# A helical minibinder against a Burkholderia DUF2528 protein

The site on this DUF2528 family protein from Burkholderia posed a problem of mixed chemistry. Methionine, isoleucine and aromatic side chains lay among acidic residues, spread over a helix, short stretches of strand and neighbouring loops. A binder had to cover the greasy groups while leaving the carboxylates and backbone oxygens with polar partners or access to water.

Target sequence: MKKIYELTYADGYRMKVEIDHSIMTDEQLHEINSFWGGAASRAARDGVLNAVLMMFCTTFMDACIEFMDPVAAFDKGDIEGWPPISGTHGIRVVDFEPFDFEPENVDVREVM

Starting binder, 70 residues: MDFERGEREAMELFRSLLREGISAEEAVKRVAKFLAAFFAPDIKTPRDDLEVRQFKYRVKLKMLKELEAQ

Structure prediction before any mutation:
């Protein structure tokens, strides 16, 4: 079963990730979460799925800055602790904001 | 945050690394490290962090655009 999650960082960066739960099982999510310290605390606080997605968002943002081709970096195994992100391992990046400063990405809100 | 100076110095570093024979992929990584250090004193909040990340990505796009123009 595939579900799409929208991730937001600092109320300004958004991306969408598709999880195929038939492949990215709870066991696989726990393996990813456990690669980094603090796994039990994150899982208890946020649930293992959310913990993984929260870490993924910032990891993907960093990859976009550090690598010429961030998707290829995941696929080649250059990003430690994460599987390929084309969907074959149950995680696929569907959409993401490119960190651009175009006027159409500006949100205008009157502050009262 | 001095984005104008940060960008100028980042692009100078990028071009210098390429002239030294450093691969474009390695040069991009080194510029990202340079900018992280350059702006580290300026980051006080998560919003500051996002703004700096957005700037660093724009610089990466500029580096890629220069590579395409070569």
């Amino acid at each position: 079963m595939k579900k799409i999650y929208e991730l937001t960082y600092a109320d300004g960066y958004r991306m969408k990730v598709e999880i195929d739960h038939s492949i990215m099982t709870d066991e696989q999510l726990h393996e990813i979460n456990s690669f980094w310290g603090g796994a039990a605390s994150r899982a208890a606080r946020d649930g293992v799925l959310n913990a993984v997605l929260m870490m993924f968002c910032t990891t993907f943002m960093d990859a976009c800055i550090e690598f010429m081709d961030p998707v290829a970096a995941f696929d080649k195994g250059d990003i430690e602790g994460w599987p390929p992100i084309s969907g074959t391992h149950g995680i696929r990046v569907v959409d993401f904001e490119p960190f651009d400063f175009e006027p159409e990405n500006v949100d205008v809100r009157e502050v009262m | 945050m001095d984005f104008e100076r940060g960008e100028r110095e980042a692009m100078e570093l990028f071009r210098s690394l390429l002239r030294e024979g450093i691969s474009a992929e390695e040069a991009v990584k080194r510029v990202a490290k340079f900018l992280a250090a350059f702006f580290a004193p300026d980051i006080k909040t998560p919003r500051d962090d996002l703004e700096v990340r957005q700037f660093k990505y724009r610089v990466k796009l500029k580096m890629l655009k220069e590579l395409e123009a070569q």

All structures and binding outcomes here were computed, with no affinity measurement behind them. The starting binder met the target with its second and third helices. A script chose the substitutions, and each candidate was built on, and compared with, the current lead.

## Around the target's F67–M68 loop

The first candidate combined E25→W with K60→V, and its predicted binding was far weaker. In the starting design, E25 on helix 2 rested against target M68, while K60 on helix 3 hydrogen bonded to the backbone of target C64 and F67. The candidate had no reliable bound arrangement. Valine is short and has no side-chain donor, so losing those bonds was a plausible cause, although the bulky tryptophan may also have interfered.

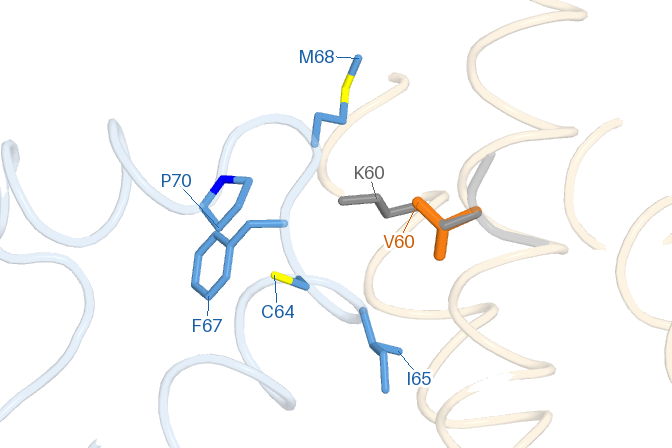
K60→V laid onto the starting pose, with the old side chain gray, the new one orange and target residues including C64, F67 and M68 blue. Throughout, dashed lines are the polar contacts of just the one model drawn; only those that persist from model to model count as bonds in the text.

With V28→D, K29→E, R53→Y and K60→Y, the design came out far behind in the prediction. Binder V28 and K29 had leaned on target M68 and F67 respectively, R53 had formed a salt bridge with target D62, and K60 had held the target backbone. No trustworthy pose emerged. Removing three positive charges and adding two negative ones probably suited this acidic site badly, but no single substitution could be blamed.

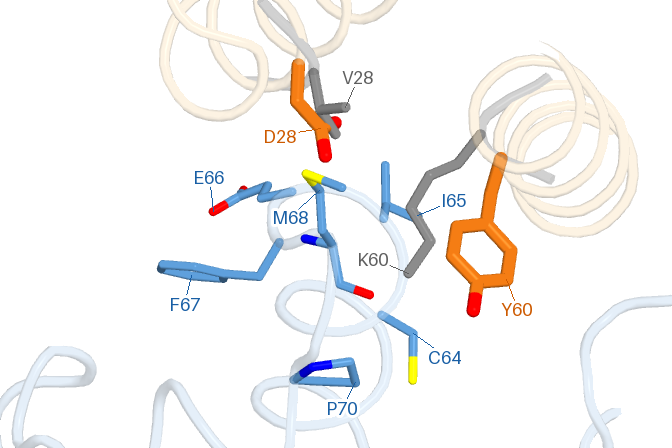
K60→Y and V28→D laid onto the starting pose, beside target C64, I65, E66, F67 and M68.

The pair E25→R and K29→R made a poorer predicted binder. R29 lay against target F67 as the lysine had, but R25 only grazed target M68, where the glutamate had packed. Extra positive charge was therefore not enough at this edge, and the looser fit against the methionine may explain the difference.

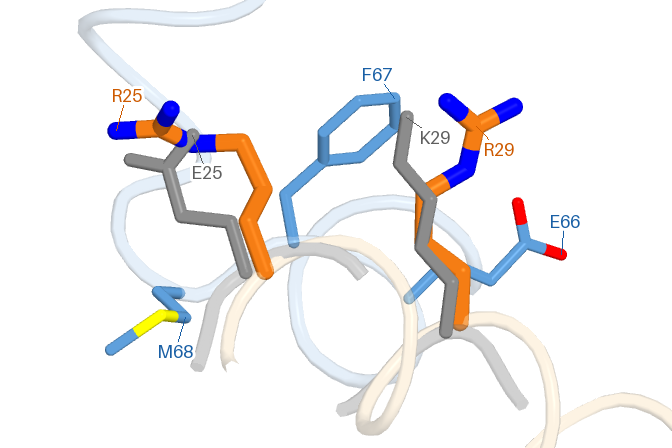
K29→R and E25→R near target E66, F67 and M68.

A candidate carrying E25→L, R47→E, L50→V and K60→L was predicted to bind much more weakly. Early in helix 3, R47 had hydrogen bonded to the backbone of target A10, and L50 had covered target Y9, A10 and G12. The candidate could not be placed with confidence. Neither glutamate at 47 nor leucine at 60 can donate the original hydrogen bonds, and valine reaches less far than leucine, so the helix may have loosened at both ends.

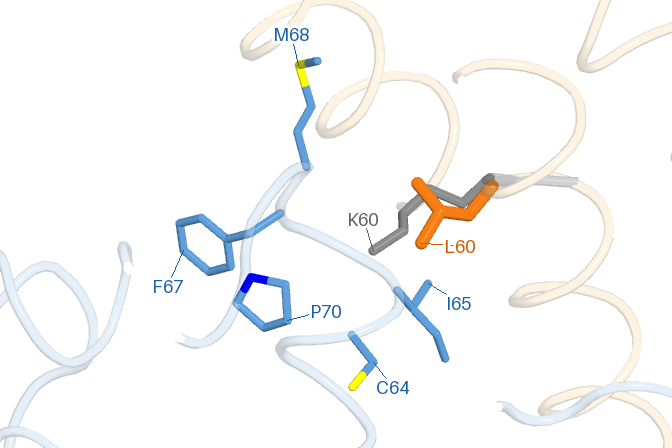
K60→L superimposed on the starting pose, with target C64, I65, F67 and M68.

Predicted binding was also far weaker after A24→I, A32→L, R47→E and F55→Y. Binder A24 and A32 had sat against target M68 and E66 respectively, whereas F55 had no lasting contact. Without a dependable pose the cause stayed uncertain. Larger side chains may have propped helix 2 away from the surface, and R47 again lost its hydrogen bond donor. The starting design remained the current lead.

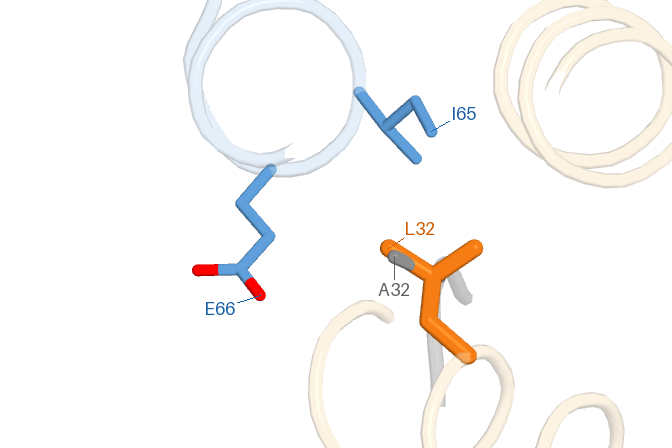
A32→L beside target I65 and E66.

## The face around target I65 and its borders

The substitutions A10→G and R53→Y gave a better predicted binder. Binder position 10, in helix 1, made no steady contact in either form. At position 53, the salt bridge to target D62 gave way to a ring that packed against target Y13, M61, I65 and F99, with a hydrogen bond to the M61 backbone. Elsewhere, binder Y57 reached target I65 and K60 reached target M68, while R47 lost its bond to target A10 and L50 left target Y9. Covering more nonpolar surface probably outweighed the lost charge pair, though a contribution from the glycine could not be excluded. Both substitutions were carried forward.

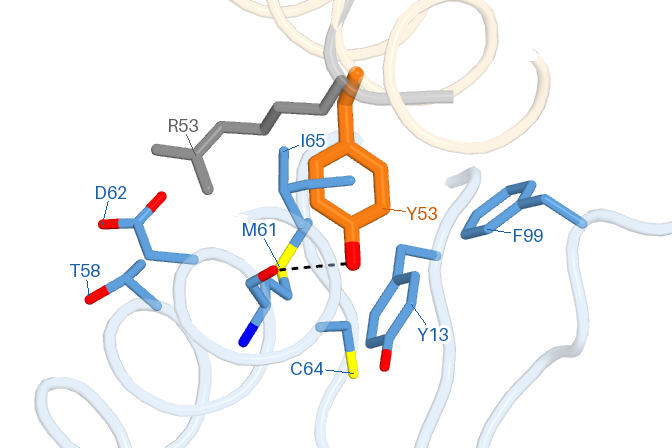
R53→Y among target Y13, M61, D62, I65 and F99.

Next came A24→M, Y57→R, L64→A and L67→F, which together fell behind the current lead in the prediction. R57 kept the tyrosine's contacts with target C64 and F99 but not with I65. Target M68 still met binder M24, yet A64 hardly reached it, F67 lost the leucine's contact with it, and E25 and V28 came away too. Uncovering that methionine was a likely cost, alongside the loss of the ring at 57.

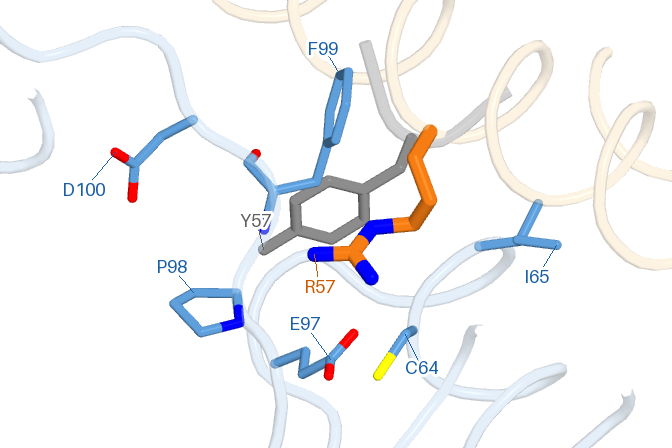
Y57→R with target C64, I65, P98 and F99.

A design with A32→S and R58→I was expected to be a weaker binder. S32 touched target I65 and E66 just as the alanine had, and binder L50 regained target Y9, but I58 lacked the arginine's contact with target F101. The shorter reach at 58 may have mattered, as may placing a hydroxyl against a partly nonpolar surface at 32.

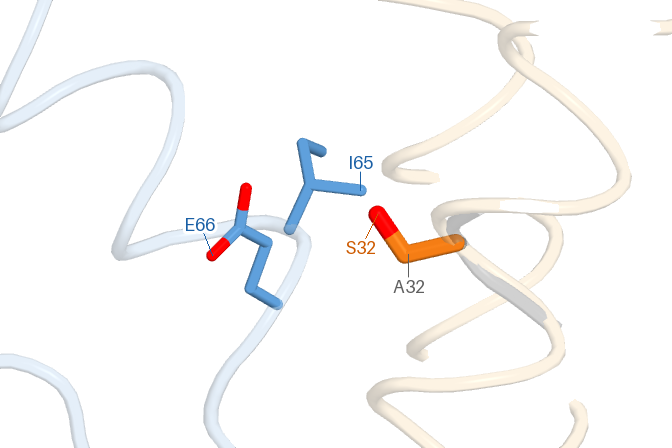
A32→S next to target I65 and E66.

Introducing E25→V and K65→A weakened predicted binding. V25 still lay on target M68, although binder A24 no longer did, and alanine at binder position 65 gave up a salt bridge to target E102. That lost charge pair was the most evident explanation, and a more hydrophobic residue at 25 did not make up for it.

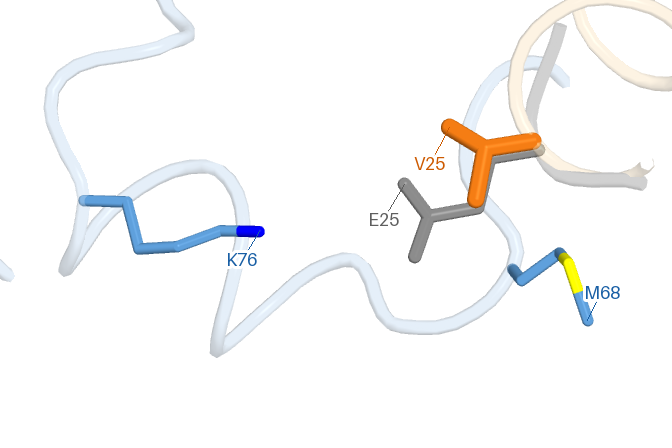
E25→V with target M68 and K76.

The candidate with V28→I and K56→Q was predicted to bind more tightly. Each position kept its partner, I28 on target M68 and Q56 on target I65. Around them, binder Y53 gained a hydrogen bond to target D62, P46 met target A10 and L50 met target F99. Binder A24, A32 and Y53 lost contact with target M68, I65 and Y13 respectively. Isoleucine's extra carbon may have fitted the methionine better, or the pair may have let the helices settle differently. This became the current lead.

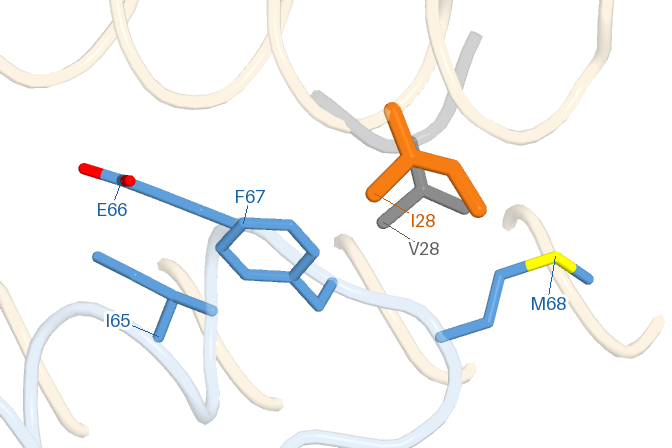
V28→I beside target I65, E66, F67 and M68.

Together, I28→V, D48→Q, Y53→R and Q56→M produced a poorer predicted binder. V28 and M56 kept the existing partners, and position 48 stayed out of contact. R53 restored the salt bridge to target D62 and still touched I65, but left target M61 and F99. Binder P46, D49 and L50 also lost packing, while A32 regained target I65. Removal of the ring seemed the likeliest cause, although it was not tested alone.

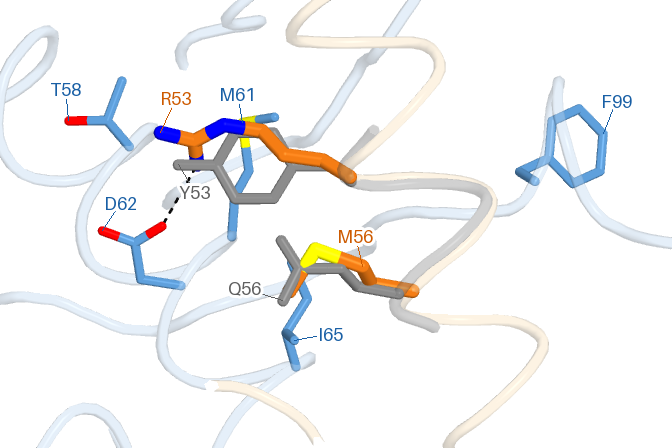
Y53→R and Q56→M with target M61, D62, I65 and F99.

For P46→Y with Y57→R, predicted binding was much weaker. In the current lead, P46 touched target A10 and Y57 lay against target F99 and D100, but the candidate yielded no credible complex to compare. Arginine may have been a poor replacement for a flat ring beside the phenylalanine, consistent with the earlier Y57→R candidate. Replacing proline with a bulky residue could also have disturbed the beginning of helix 3.

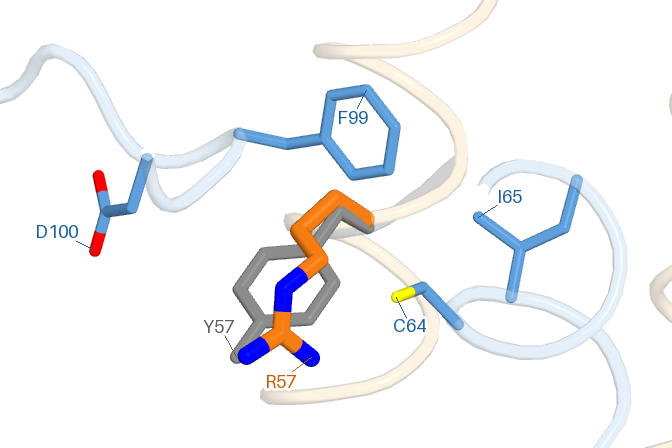
Y57→R laid onto the current lead's pose, near target C64, I65, F99 and D100.

## Binder helix 2 and the target's acidic edge

The set K33→V, A36→K, I43→V and F55→V came out ahead in the prediction. None of these positions had been in steady contact with the target, and afterwards only K36 brushed target D62. Binder A32 recovered its contact with target I65, while D49 stopped packing against target Y9. These small shifts did not clearly explain the result. A lysine near the carboxylate might have offered some attraction, or the valines might have altered the binder's own packing. All four substitutions passed into the current lead.

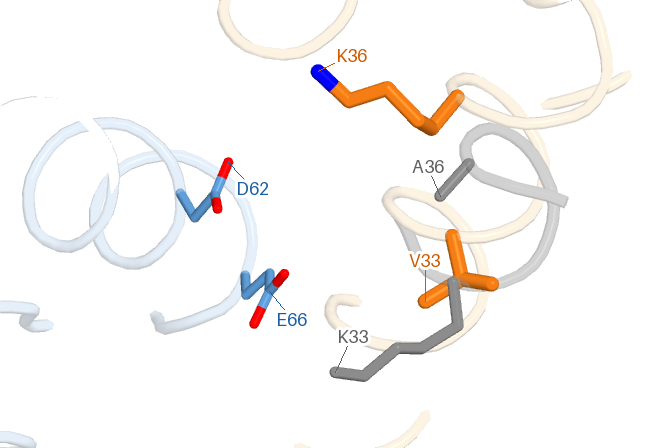
K33→V and A36→K with target D62 and E66.

When I28→M was paired with K36→N, the design was expected to be a far weaker binder. M28 still met target M68, but N36 had no stable partner. Binder A32 separated from target I65 and E66, and K60 lost a hydrogen bond to the target M68 backbone. A longer side chain at 28, the missing charge at 36, or both may have changed how helix 2 was seated.

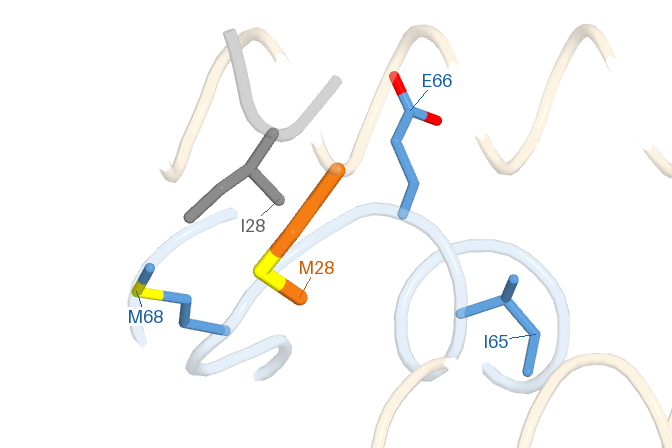
I28→M near target I65, E66 and M68.

## Binder helix 3 opposite target D62 and Y9

A candidate bearing S16→K and Y53→R was a much poorer predicted binder. Position 16, in helix 1, had no steady target contact before or after. R53 once more traded packing on target M61 and F99 for a salt bridge with D62. Binder K29 picked up target E66 and Y57 picked up target C64, but A32 lost its contacts and K60 its bond to the target M68 backbone. With the other substitution outside the interface, this suggested that position 53 was better served by a ring than by a charge.

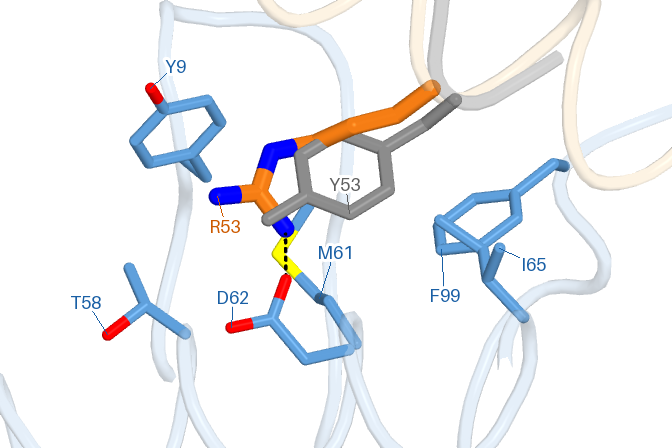
Y53→R among target Y9, M61, D62, I65 and F99.

With Y53→H and Q56→D, the binder was predicted to bind more weakly. Histidine preserved much of the tyrosine's role, touching target M61 and F99 and hydrogen bonding to D62, but it no longer packed against D62 or I65. Binder D56 stayed on target I65. The smaller ring probably filled the space less well, and the new carboxylate may have been unwelcome near the target's acids.

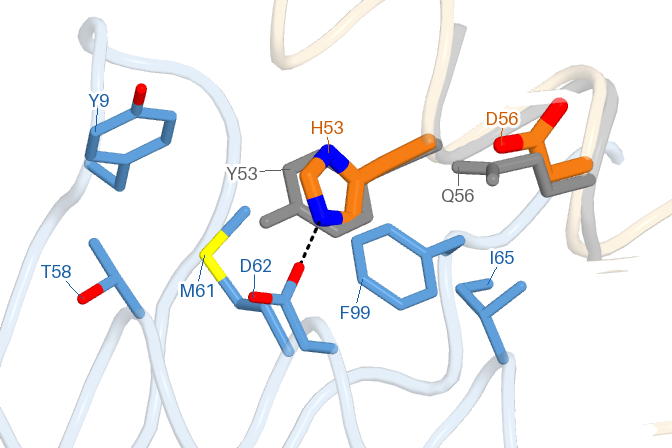
Y53→H and Q56→D beside target M61, D62, I65 and F99.

The combination of K36→L and D49→G came out far behind in the prediction. Leucine lost the lysine's glancing contact with target D62, glycine removed the aspartate's hydrogen bond to target Y9, and binder A32 again parted from target I65 and E66. Glycine may also have made helix 3 less stable. Both candidates that replaced K36 fared badly, hinting that it mattered more than its light contact suggested, but each carried another substitution.

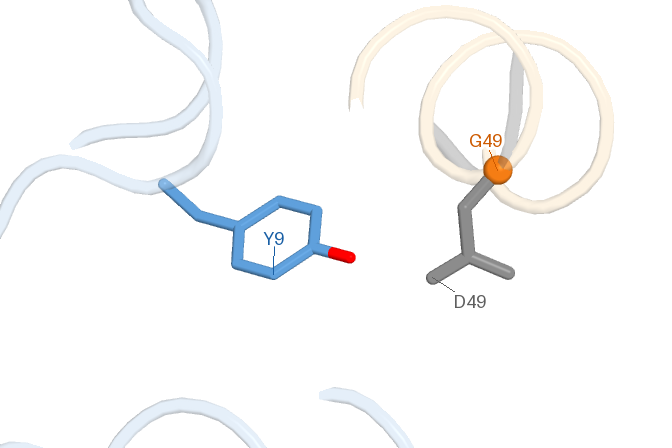
D49→G with target Y9.

## The interface as a whole

The best design overall was the candidate that added K33→V, A36→K, I43→V and F55→V to the retained A10→G, R53→Y, V28→I and K56→Q. Its predicted binding was far stronger than that of the starting design, and its interface was modelled with confidence.

Final sequence: MDFERGEREGMELFRSLLREGISAEEAIKRVAVFLKAFFAPDVKTPRDDLEVYQVQYRVKLKMLKELEAQ

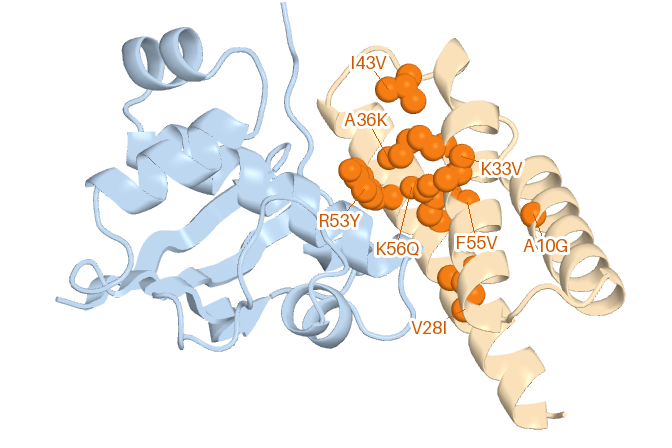
The final complex, with the target pale blue, the binder pale orange and side chains that differ from the start as orange spheres.

Because substitutions always came in groups, the preferences of single positions remained inferences. On binder helix 3, the predictions favored tyrosine at 53, whose ring covered target M61, I65 and F99 while it hydrogen bonded to D62. They also favored lysine at 60, long enough to lie across target I65 and M68 and able to bond to the backbone of C64, F67 and M68. Binder L50, Q54 and Y57 surrounded target F99, D49 hydrogen bonded to target Y9, and a neutral Q56 rested on target I65.

On helix 2, the favored pattern was isoleucine at 28, enclosing target M68 together with binder E25 and helix 3's L64, a small alanine at 32 against target I65 and E66, and lysine at 36 near target D62. The predictions argued against replacing K60 with a hydrophobic or aromatic residue, exchanging the rings at 53 or 57 for arginine, enlarging A32, uncovering target M68, or adding acidic side chains opposite an already acidic surface.